# Editing a minibinder against an InsQ/TnpB family endonuclease

The surface we are looking at is mostly helical. It offers a patch of aromatic and aliphatic side chains, along with charged residues of both signs and a few contributions from loops. It belongs to an RNA-guided endonuclease of the InsQ/TnpB family from Acetobacter pasteurianus, and our design covers it with an 87-residue minibinder.

Here is the target: MKIQKAHVVRLYPSLTQEEFLCQIGGATRFLWNLALEQRQTWGQRHGLNRFSQSKELTQLRSEVDWLKACPSQVLQQVLSDLERAFRNFFARRAGFPKFRKKSRGDSFRFPDGKSALYERLTRNGGRLKLPKLGWVRFRGWRSIPGVIRNVTVRCDAGQWY

And here is the starting binder: DMEKLFNKLEKEIKELIKEIFKNNKEDKKEISKIADKLIKKGRKIDDPDDRAEVFHRLKYLFRKGGKDPKFTAEDYKETLENIADNI

A model of the two together, with the target as the first chain:
């Protein structure tokens, strides 16, 4: 029997990797808030939906260097997450989506991890290869399954998980 | 660099306001005053991503609003105040 399980590990990025993780955190917060405002003000009034916002993201990335530097799949996941939040709101399963604040800790997801690479280096740690980040060290692992489907990265009190 | 980006966005926002309210000097003055206050507040935001969000929300508002004949000066004022409350 195969059981899907969330594995929480602590990341130990290099200084350069941490700077880029912070940059990704800021970019995803920016996109969430921008896209939420667009939905709130204009809704379906101007044909706004997940697909139209995805097309606008492509153009915005061409105009803004730090969005262009961010892994595109992470930014696209932000728009998918916002669409799900609205779907849950309209189904009365959740409240209206909230604007994100840096003080509450950034969190973002690498969704295309079907064959995400990782290596065990010690009994309780290893390294994980992430798009545009290279190999990121981690610890706090006892057993990771052979296939990682996605990776959620979170900043909590200056630590990365 | 980021300062050049923000100067460009501010100019674009002001040009949009000018065109939208070209036939109503009172509304132009009121909306410009509110937008200018918001731009000044936005420039003081420490985080560059949060700062960029303010400018892009303003640009999008005036670009889309200018194409919607039913979007009134009061709608702009209300939306600008909502943006100000969230930054």
């Amino acid at each position: 029997m195969k059981i899907q399980k969330a594995h929480v590990v602590r990341l130990y990025p290099s200084l350069t990797q941490e700077e880029f993780l912070c940059q990704i955190g800021g970019a995803t917060r920016f996109l969430w808030n921008l896209a939420l405002e667009q939905r709130q003000t204009w809704g379906q009034r101007h044909g706004l939906n997940r697909f139209s916002q995805s097309k606008e993201l492509t153009q915005l990335r061409s105009e803004v260097d730090w969005l262009k530097a961010c892994p595109s799949q992470v930014l696209q996941q932000v728009l998918s997450d916002l669409e799900r939040a609205f779907r849950n709101f309209f189904a009365r399963r959740a409240g209206f989506p909230k604007f994100r604040k840096k003080s509450r800790g950034d969190s973002f997801r690498f969704p295309d991890g079907k064959s995400a690479l990782y290596e065990r280096l010690t009994r309780n740690g290893g390294r994980l290869k992430l798009p545009k980040l290279g190999w990121v060290r981690f610890r706090g692992w006892r057993s990771i399954p052979g296939v990682i489907r996605n990776v959620t990265v979170r900043c909590d009190a200056g630590q990365w998980y | 660099d980021m300062e050049k980006l923000f100067n460009k966005l501010e100019k674009e926002i002001k040009e949009l306001i000018k065109e939208i309210f070209k036939n109503n000097k009172e509304d132009k003055k009121e909306i410009s005053k509110i937008a200018d206050k918001l731009i000044k507040k936005g420039r003081k935001i420490d985080d560059p991503d949060d700062r960029a969000e303010v400018f892009h929300r303003l640009k999008y508002l005036f670009r889309k609003g200018g194409k919607d004949p039913k979007f009134t000066a009061e709608d702009y004022k209300e939306t600008l105040e909502n943006i100000a409350d969230n930054i």

Every structure and outcome we discuss is predicted by computer, not measured.

At the start, the binder's third helix lies along the target, meeting target residues R29, F30, N33, E37 and W42, among others. Binder loops and the fourth helix supply further contacts. Each candidate carries one edit and is compared with the parent, the best design so far.

## E53A

We begin with E53A, which comes out ahead in the prediction. In the binder's third helix, the glutamate rests against target F30 and hydrogen-bonds to target N33. Alanine keeps only the F30 contact. Its neighbors adjust: binder H56, R57 and Y60 gain contacts with target V64, F30 and L60, respectively, while some packing by binder A52 and R57 is lost. A small nonpolar group may suit the F30 ring better than a carboxylate, which is costly to shield from water. This candidate becomes the parent.

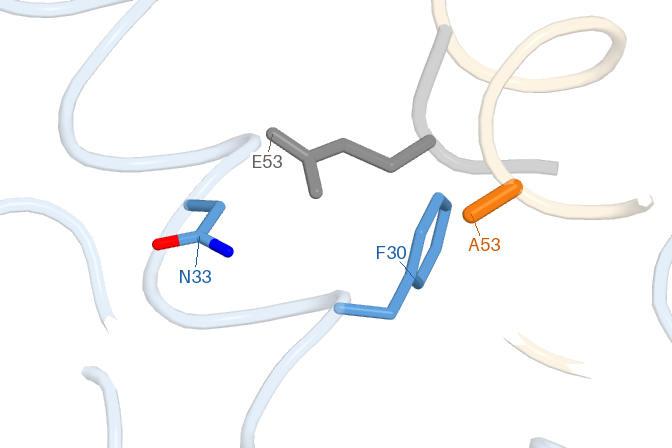
E53A beside target F30 and N33, with the old side chain gray, the new one orange and target residues blue. In every panel, a dashed line is a polar contact in that particular model; the text goes by what most predictions agree on, which may be fewer bonds.

## D68Q

The loop edit D68Q is computed to be unfavorable. The parent's aspartate sits against target H46 and hydrogen-bonds to both it and target W42. Glutamine, longer and uncharged, finds no lasting partner, so these bonds probably depend on aspartate's reach or charge.

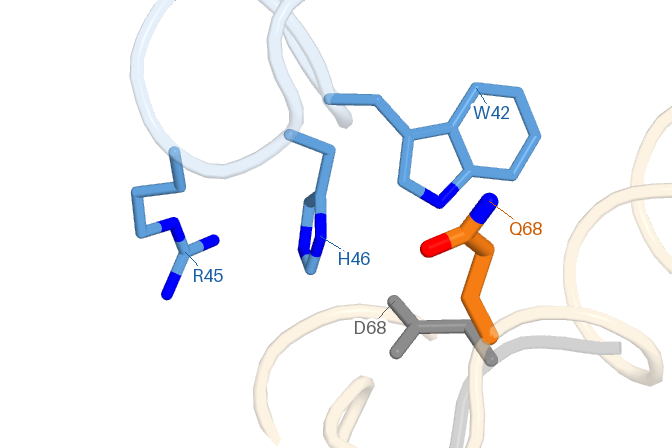
D68Q with target W42, R45 and H46.

## D50Q

D50Q, early in the third helix, comes out far behind in the prediction. Aspartate forms a salt bridge with target R29, whereas glutamine holds on to nothing. Farther away, binder D68 loses its hydrogen bond to target W42, and binder F71 leaves target T41. That suggests the salt bridge helps position the whole binder.

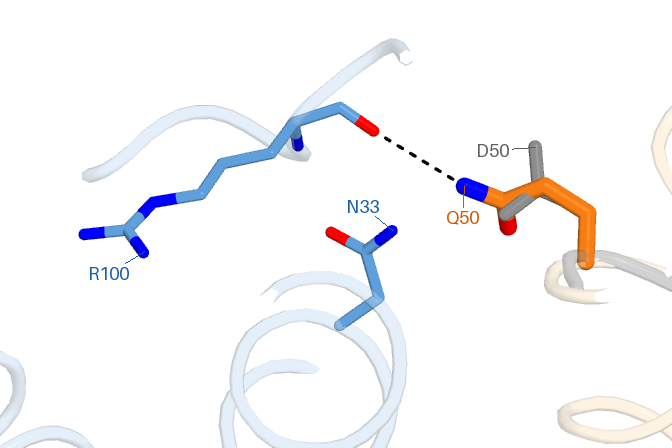
D50Q with target N33 and R100, the old binder superimposed on the new pose.

## N86K

In the fourth helix, N86K is computed to be unfavorable. Both asparagine and lysine lie against target F99, so the contacts do not explain the difference. We keep the asparagine.

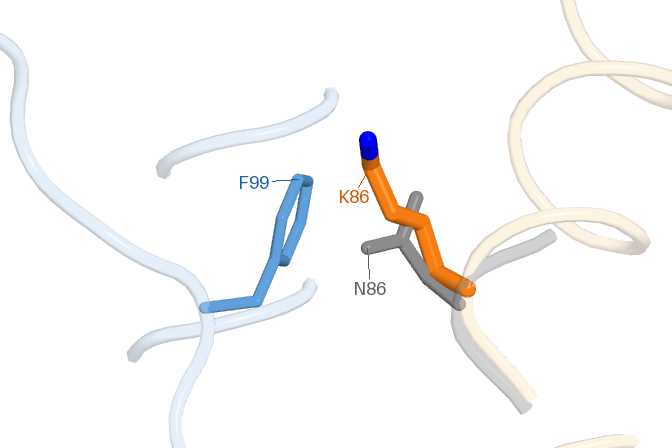
N86K next to target F99.

## D50T

D50T is computed to be strongly unfavorable. Threonine makes no persistent contact in place of the salt bridge to target R29, and binder D47 loses its own bridge to that arginine. With both a long and a short neutral side chain faring badly, the likely requirement here is the negative charge.

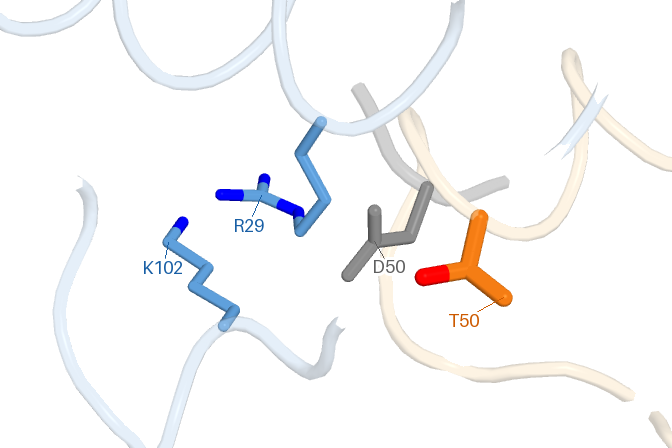
D50T with target R29 and K102.

## R57E

R57E, a charge reversal in the third helix, comes out far behind in the prediction. The arginine touches target F30 and pairs with target E37. With glutamate, the binder cannot be placed reliably on the target, so we have no new contacts to read. Repulsion between the new carboxylate and target E37 is a plausible cause.

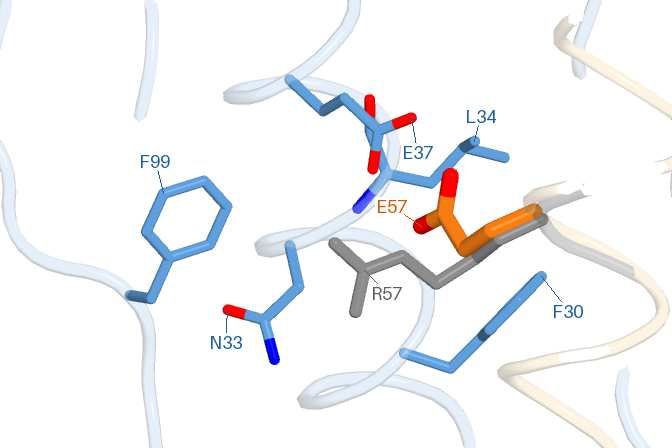
R57E superimposed on the earlier design's pose, with target F30, N33, L34, E37 and F99.

## H56Y

H56Y comes out far ahead in the prediction. From the middle of the third helix, histidine reaches target F30 and V64. Tyrosine keeps both and adds target L34 and L60. Around it, binder A52 settles against target F30 and W66, and binder R57 shifts from target F30 to L34. Binder Y60 gives up target L60, and binder R63 loses a salt bridge to target E63. The larger ring appears to fill this hydrophobic patch well enough to outweigh those losses. We carry H56Y forward with E53A.

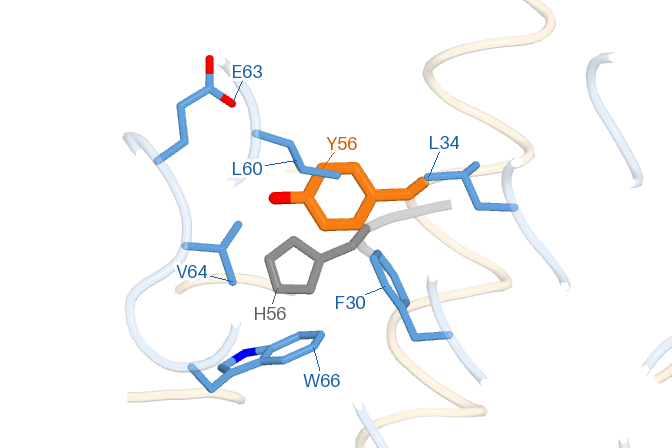
H56Y among target F30, L34, L60, E63, V64 and W66.

## K64M

K64M, late in the third helix, is computed to be neutral. Lysine lies against target Q38 and W42 and forms a salt bridge with target E56; methionine touches target W42 and H46. Binder Y60 and R63 take over the interaction with target E56, which may compensate. The parent keeps its lysine.

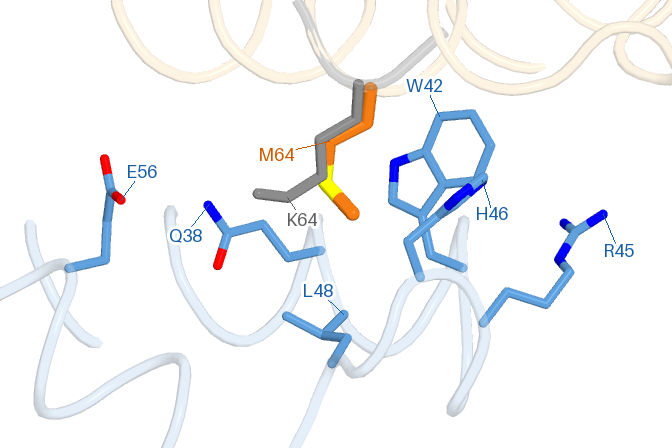
K64M with target Q38, W42, R45, H46, L48 and E56.

## K64Y

K64Y comes out level with the parent in the prediction. Tyrosine retains target W42 and trades target Q38 and E56 for H46. This time no other residue picks up the salt bridge, so that bridge seems to contribute little.

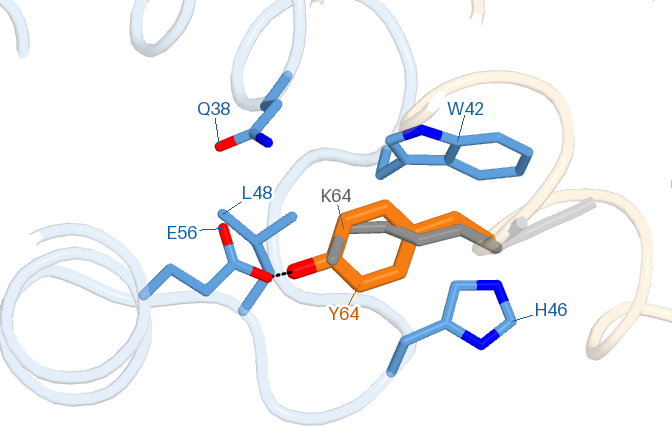
K64Y with target Q38, W42, H46, L48 and E56.

## L5I

In the first helix, L5I makes no appreciable computed difference. Neither side chain has a lasting contact with the target. Binder K64 gains a contact with target H46, without evident benefit, and the edit is set aside.

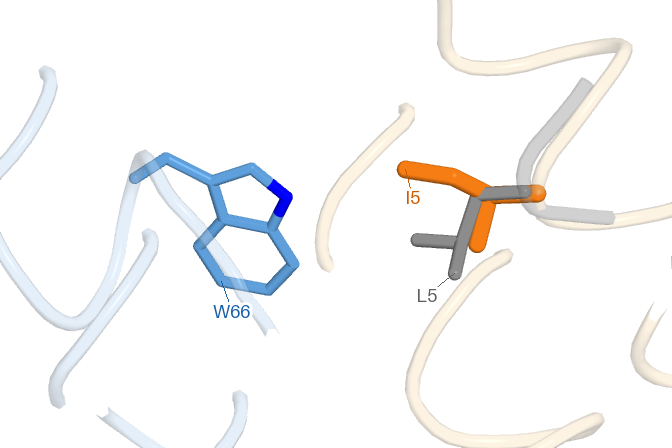
L5I shown with target W66.

## K64A

K64A is computed to be neutral. Even alanine touches target W42, although the lysine's contacts with target Q38 and E56 are gone. Binder Y60 and R63 again engage target E56. Apparently a long side chain is optional here, and the parent stands.

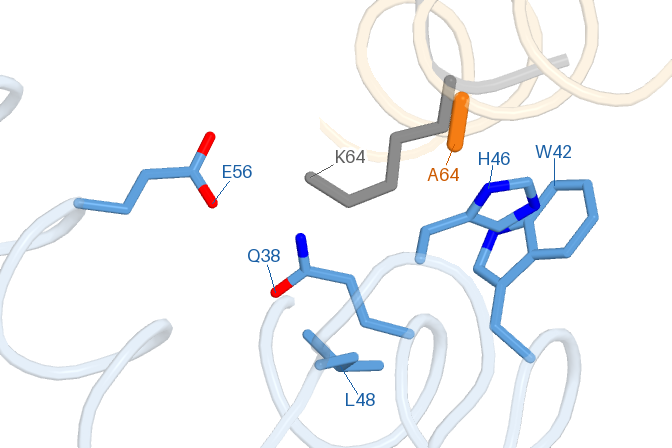
K64A with target Q38, W42, H46, L48 and E56.

## D49F

D49F, near the start of the third helix, is computed to be favorable. Aspartate touches only target G26, while phenylalanine also reaches target Q23 and W66. Glycine leaves an open spot on a helix surface, and the ring probably gains by covering that spot and meeting the tryptophan. D49F joins E53A and H56Y in the parent.

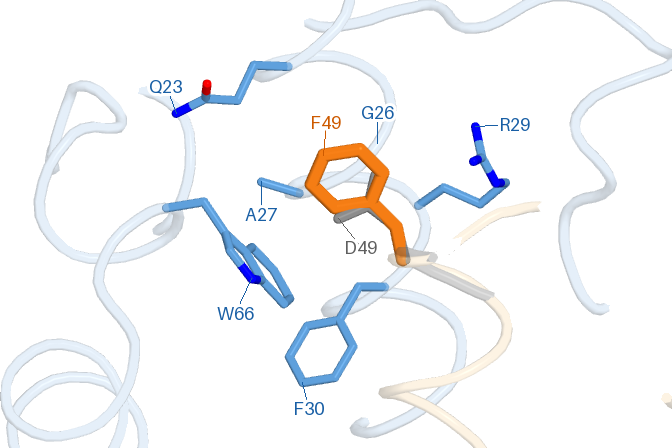
D49F with target Q23, G26, A27, R29, F30 and W66.

## K64M with F49 in place

On this parent, K64M again comes out even in the prediction. Lysine now touches only target W42. Methionine adds target H46, while binder T79 loses contact with target T41. The exchange brings no net gain and is not kept.

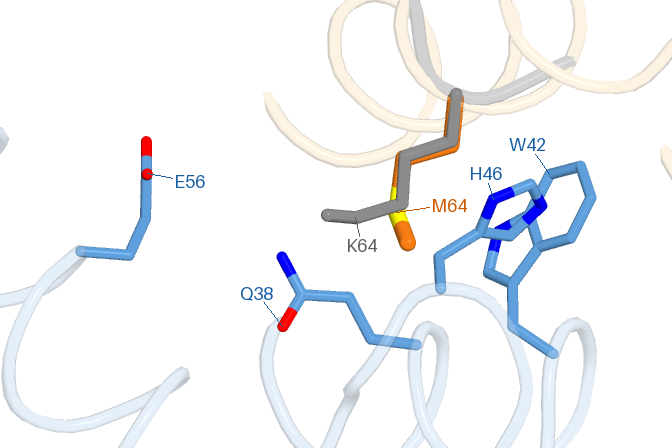
K64M with target Q38, W42, H46 and E56.

## R63N

R63N leaves the prediction essentially unchanged. This third-helix arginine only grazes target E56, and asparagine makes no consistent contact, so there seems to be little to lose. The arginine stays.

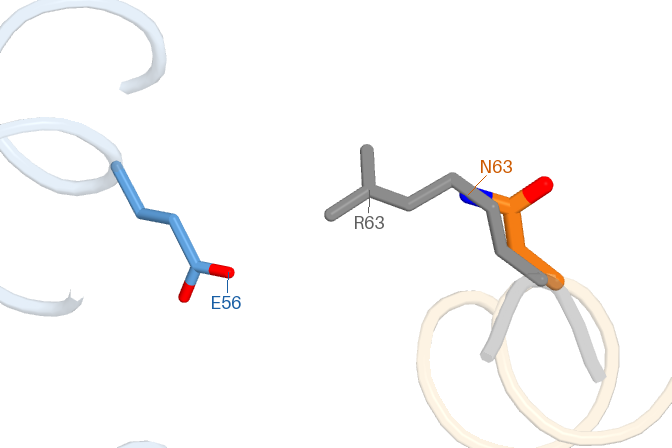
R63N shown with target E56.

## R57N

R57N is computed to be neutral. Arginine lies along target L34, E37 and F99 and forms a salt bridge with E37. Asparagine merely touches E37, and binder D50 loses some packing against target R29. Think back to R57E: if the salt bridge can go at no clear cost, glutamate's large penalty more likely comes from the negative charge it introduces. The parent is unchanged.

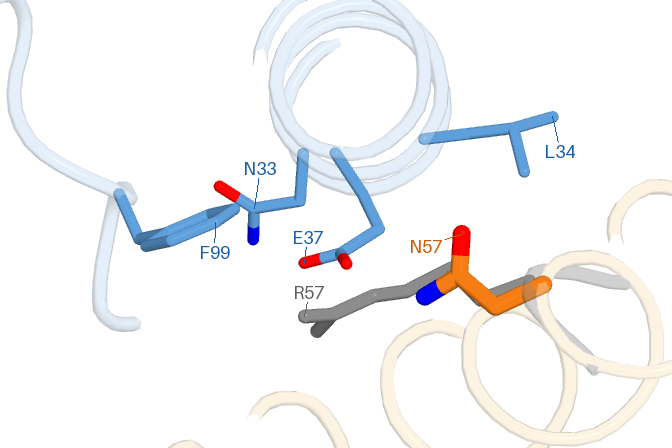
R57N with target N33, L34, E37 and F99.

## K64F

K64F ties with the parent in the prediction. The ring keeps the lysine's contact with target W42 and adds target Q38 and H46. Binder Y56 gains a hydrogen bond to target E63 and binder D68 meets target W42, while binder T79 leaves target T41. Extra contacts, then, need not improve a design, and we do not adopt this edit.

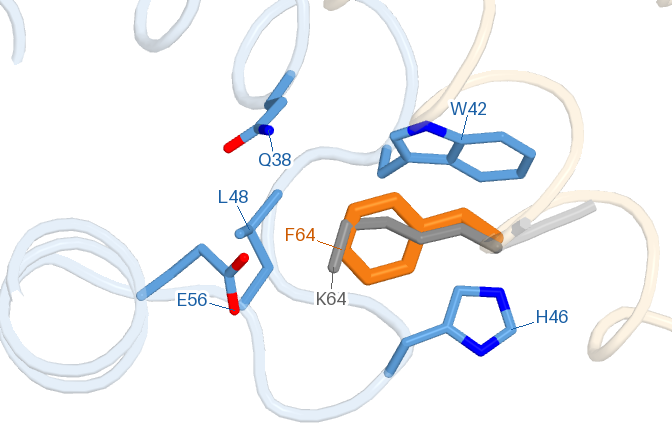
K64F with target Q38, W42, H46, L48 and E56.

## K64E

The charge reversal K64E is computed to be neutral. Like lysine, glutamate rests on target W42, and it adds a hydrogen bond to target H46; binder T79 again loses target T41. This position seems indifferent to charge as well as size, and lysine remains.

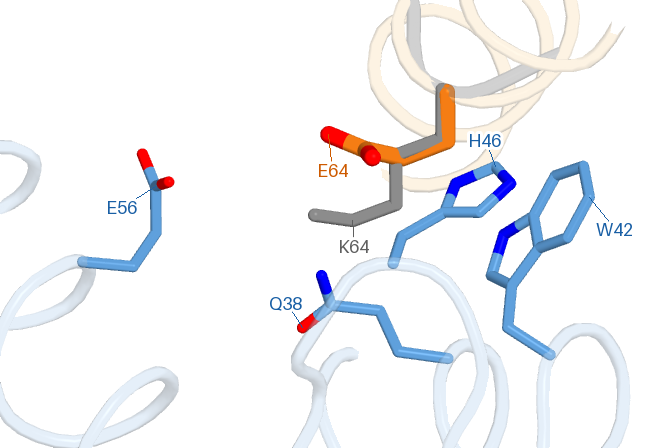
K64E with target Q38, W42, H46 and E56.

## Y56I

Y56I comes out far behind in the prediction. Where tyrosine spans target F30, L34, L60 and V64, isoleucine reaches only F30. Binder D50, A52 and R57 also lose packing against target R29, F30 and L34, respectively, and a restored salt bridge from binder R63 to target E63 does not make up for it. Hydrophobicity alone seems insufficient: the patch apparently calls for the reach and flat shape of a large ring.

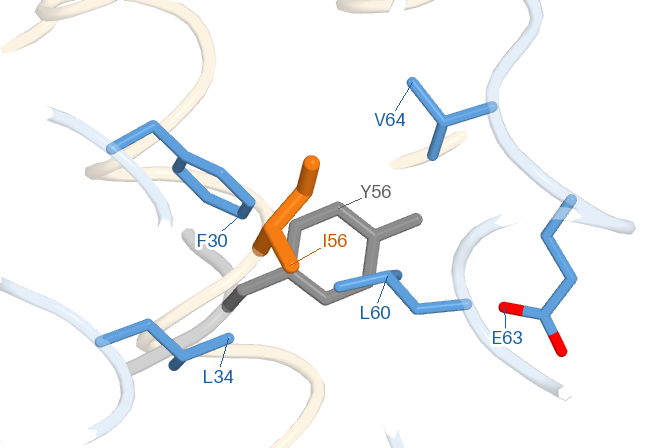
Y56I among target F30, L34, L60, E63 and V64.

## E53A, H56Y and D49F together

The best design carries E53A, H56Y and D49F. It comes out far ahead of the starting binder in the prediction, and its interface is modelled with confidence.

Here is its sequence: DMEKLFNKLEKEIKELIKEIFKNNKEDKKEISKIADKLIKKGRKIDDPFDRAAVFYRLKYLFRKGGKDPKFTAEDYKETLENIADNI

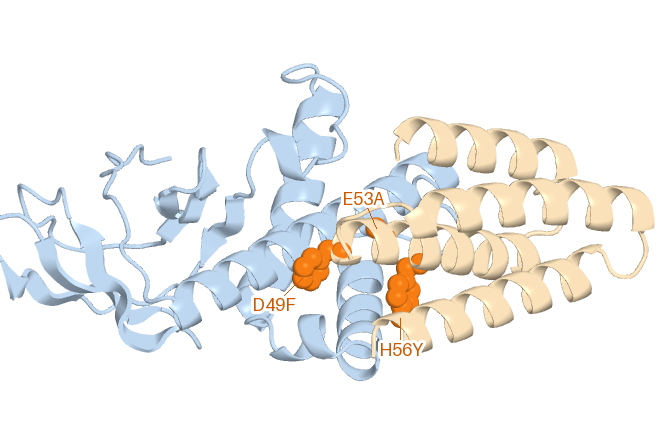
The whole final complex, with the target pale blue, the binder pale orange and the side chains changed by D49F, E53A and H56Y as orange spheres.

So what does this target want from a binder? The predictions favor a helix that presents a nonpolar face to target F30 and its neighbors. Binder position 56 does best with tyrosine, a ring large enough to reach target L34 and L60. Position 53 prefers a small nonpolar side chain to glutamate, and position 49 benefits from an aromatic ring over target G26 and against W66. Right next door, position 50 calls for aspartate to pair with target R29. Beyond that helix, the predictions favor keeping binder D68 beside target H46 and, for reasons the contacts leave open, binder N86 over lysine.

The things to avoid in the binder are a neutral residue at 50, a short branched one at 56, and an acid at 57, facing target E37, where arginine and asparagine both serve. Binder positions 5 and 63 show no response to the one edit tried at each, and position 64 accepts small, aromatic and oppositely charged side chains alike. The predicted gains lie in fitting the target's hydrophobic patch while keeping the charge pairing at target R29 intact.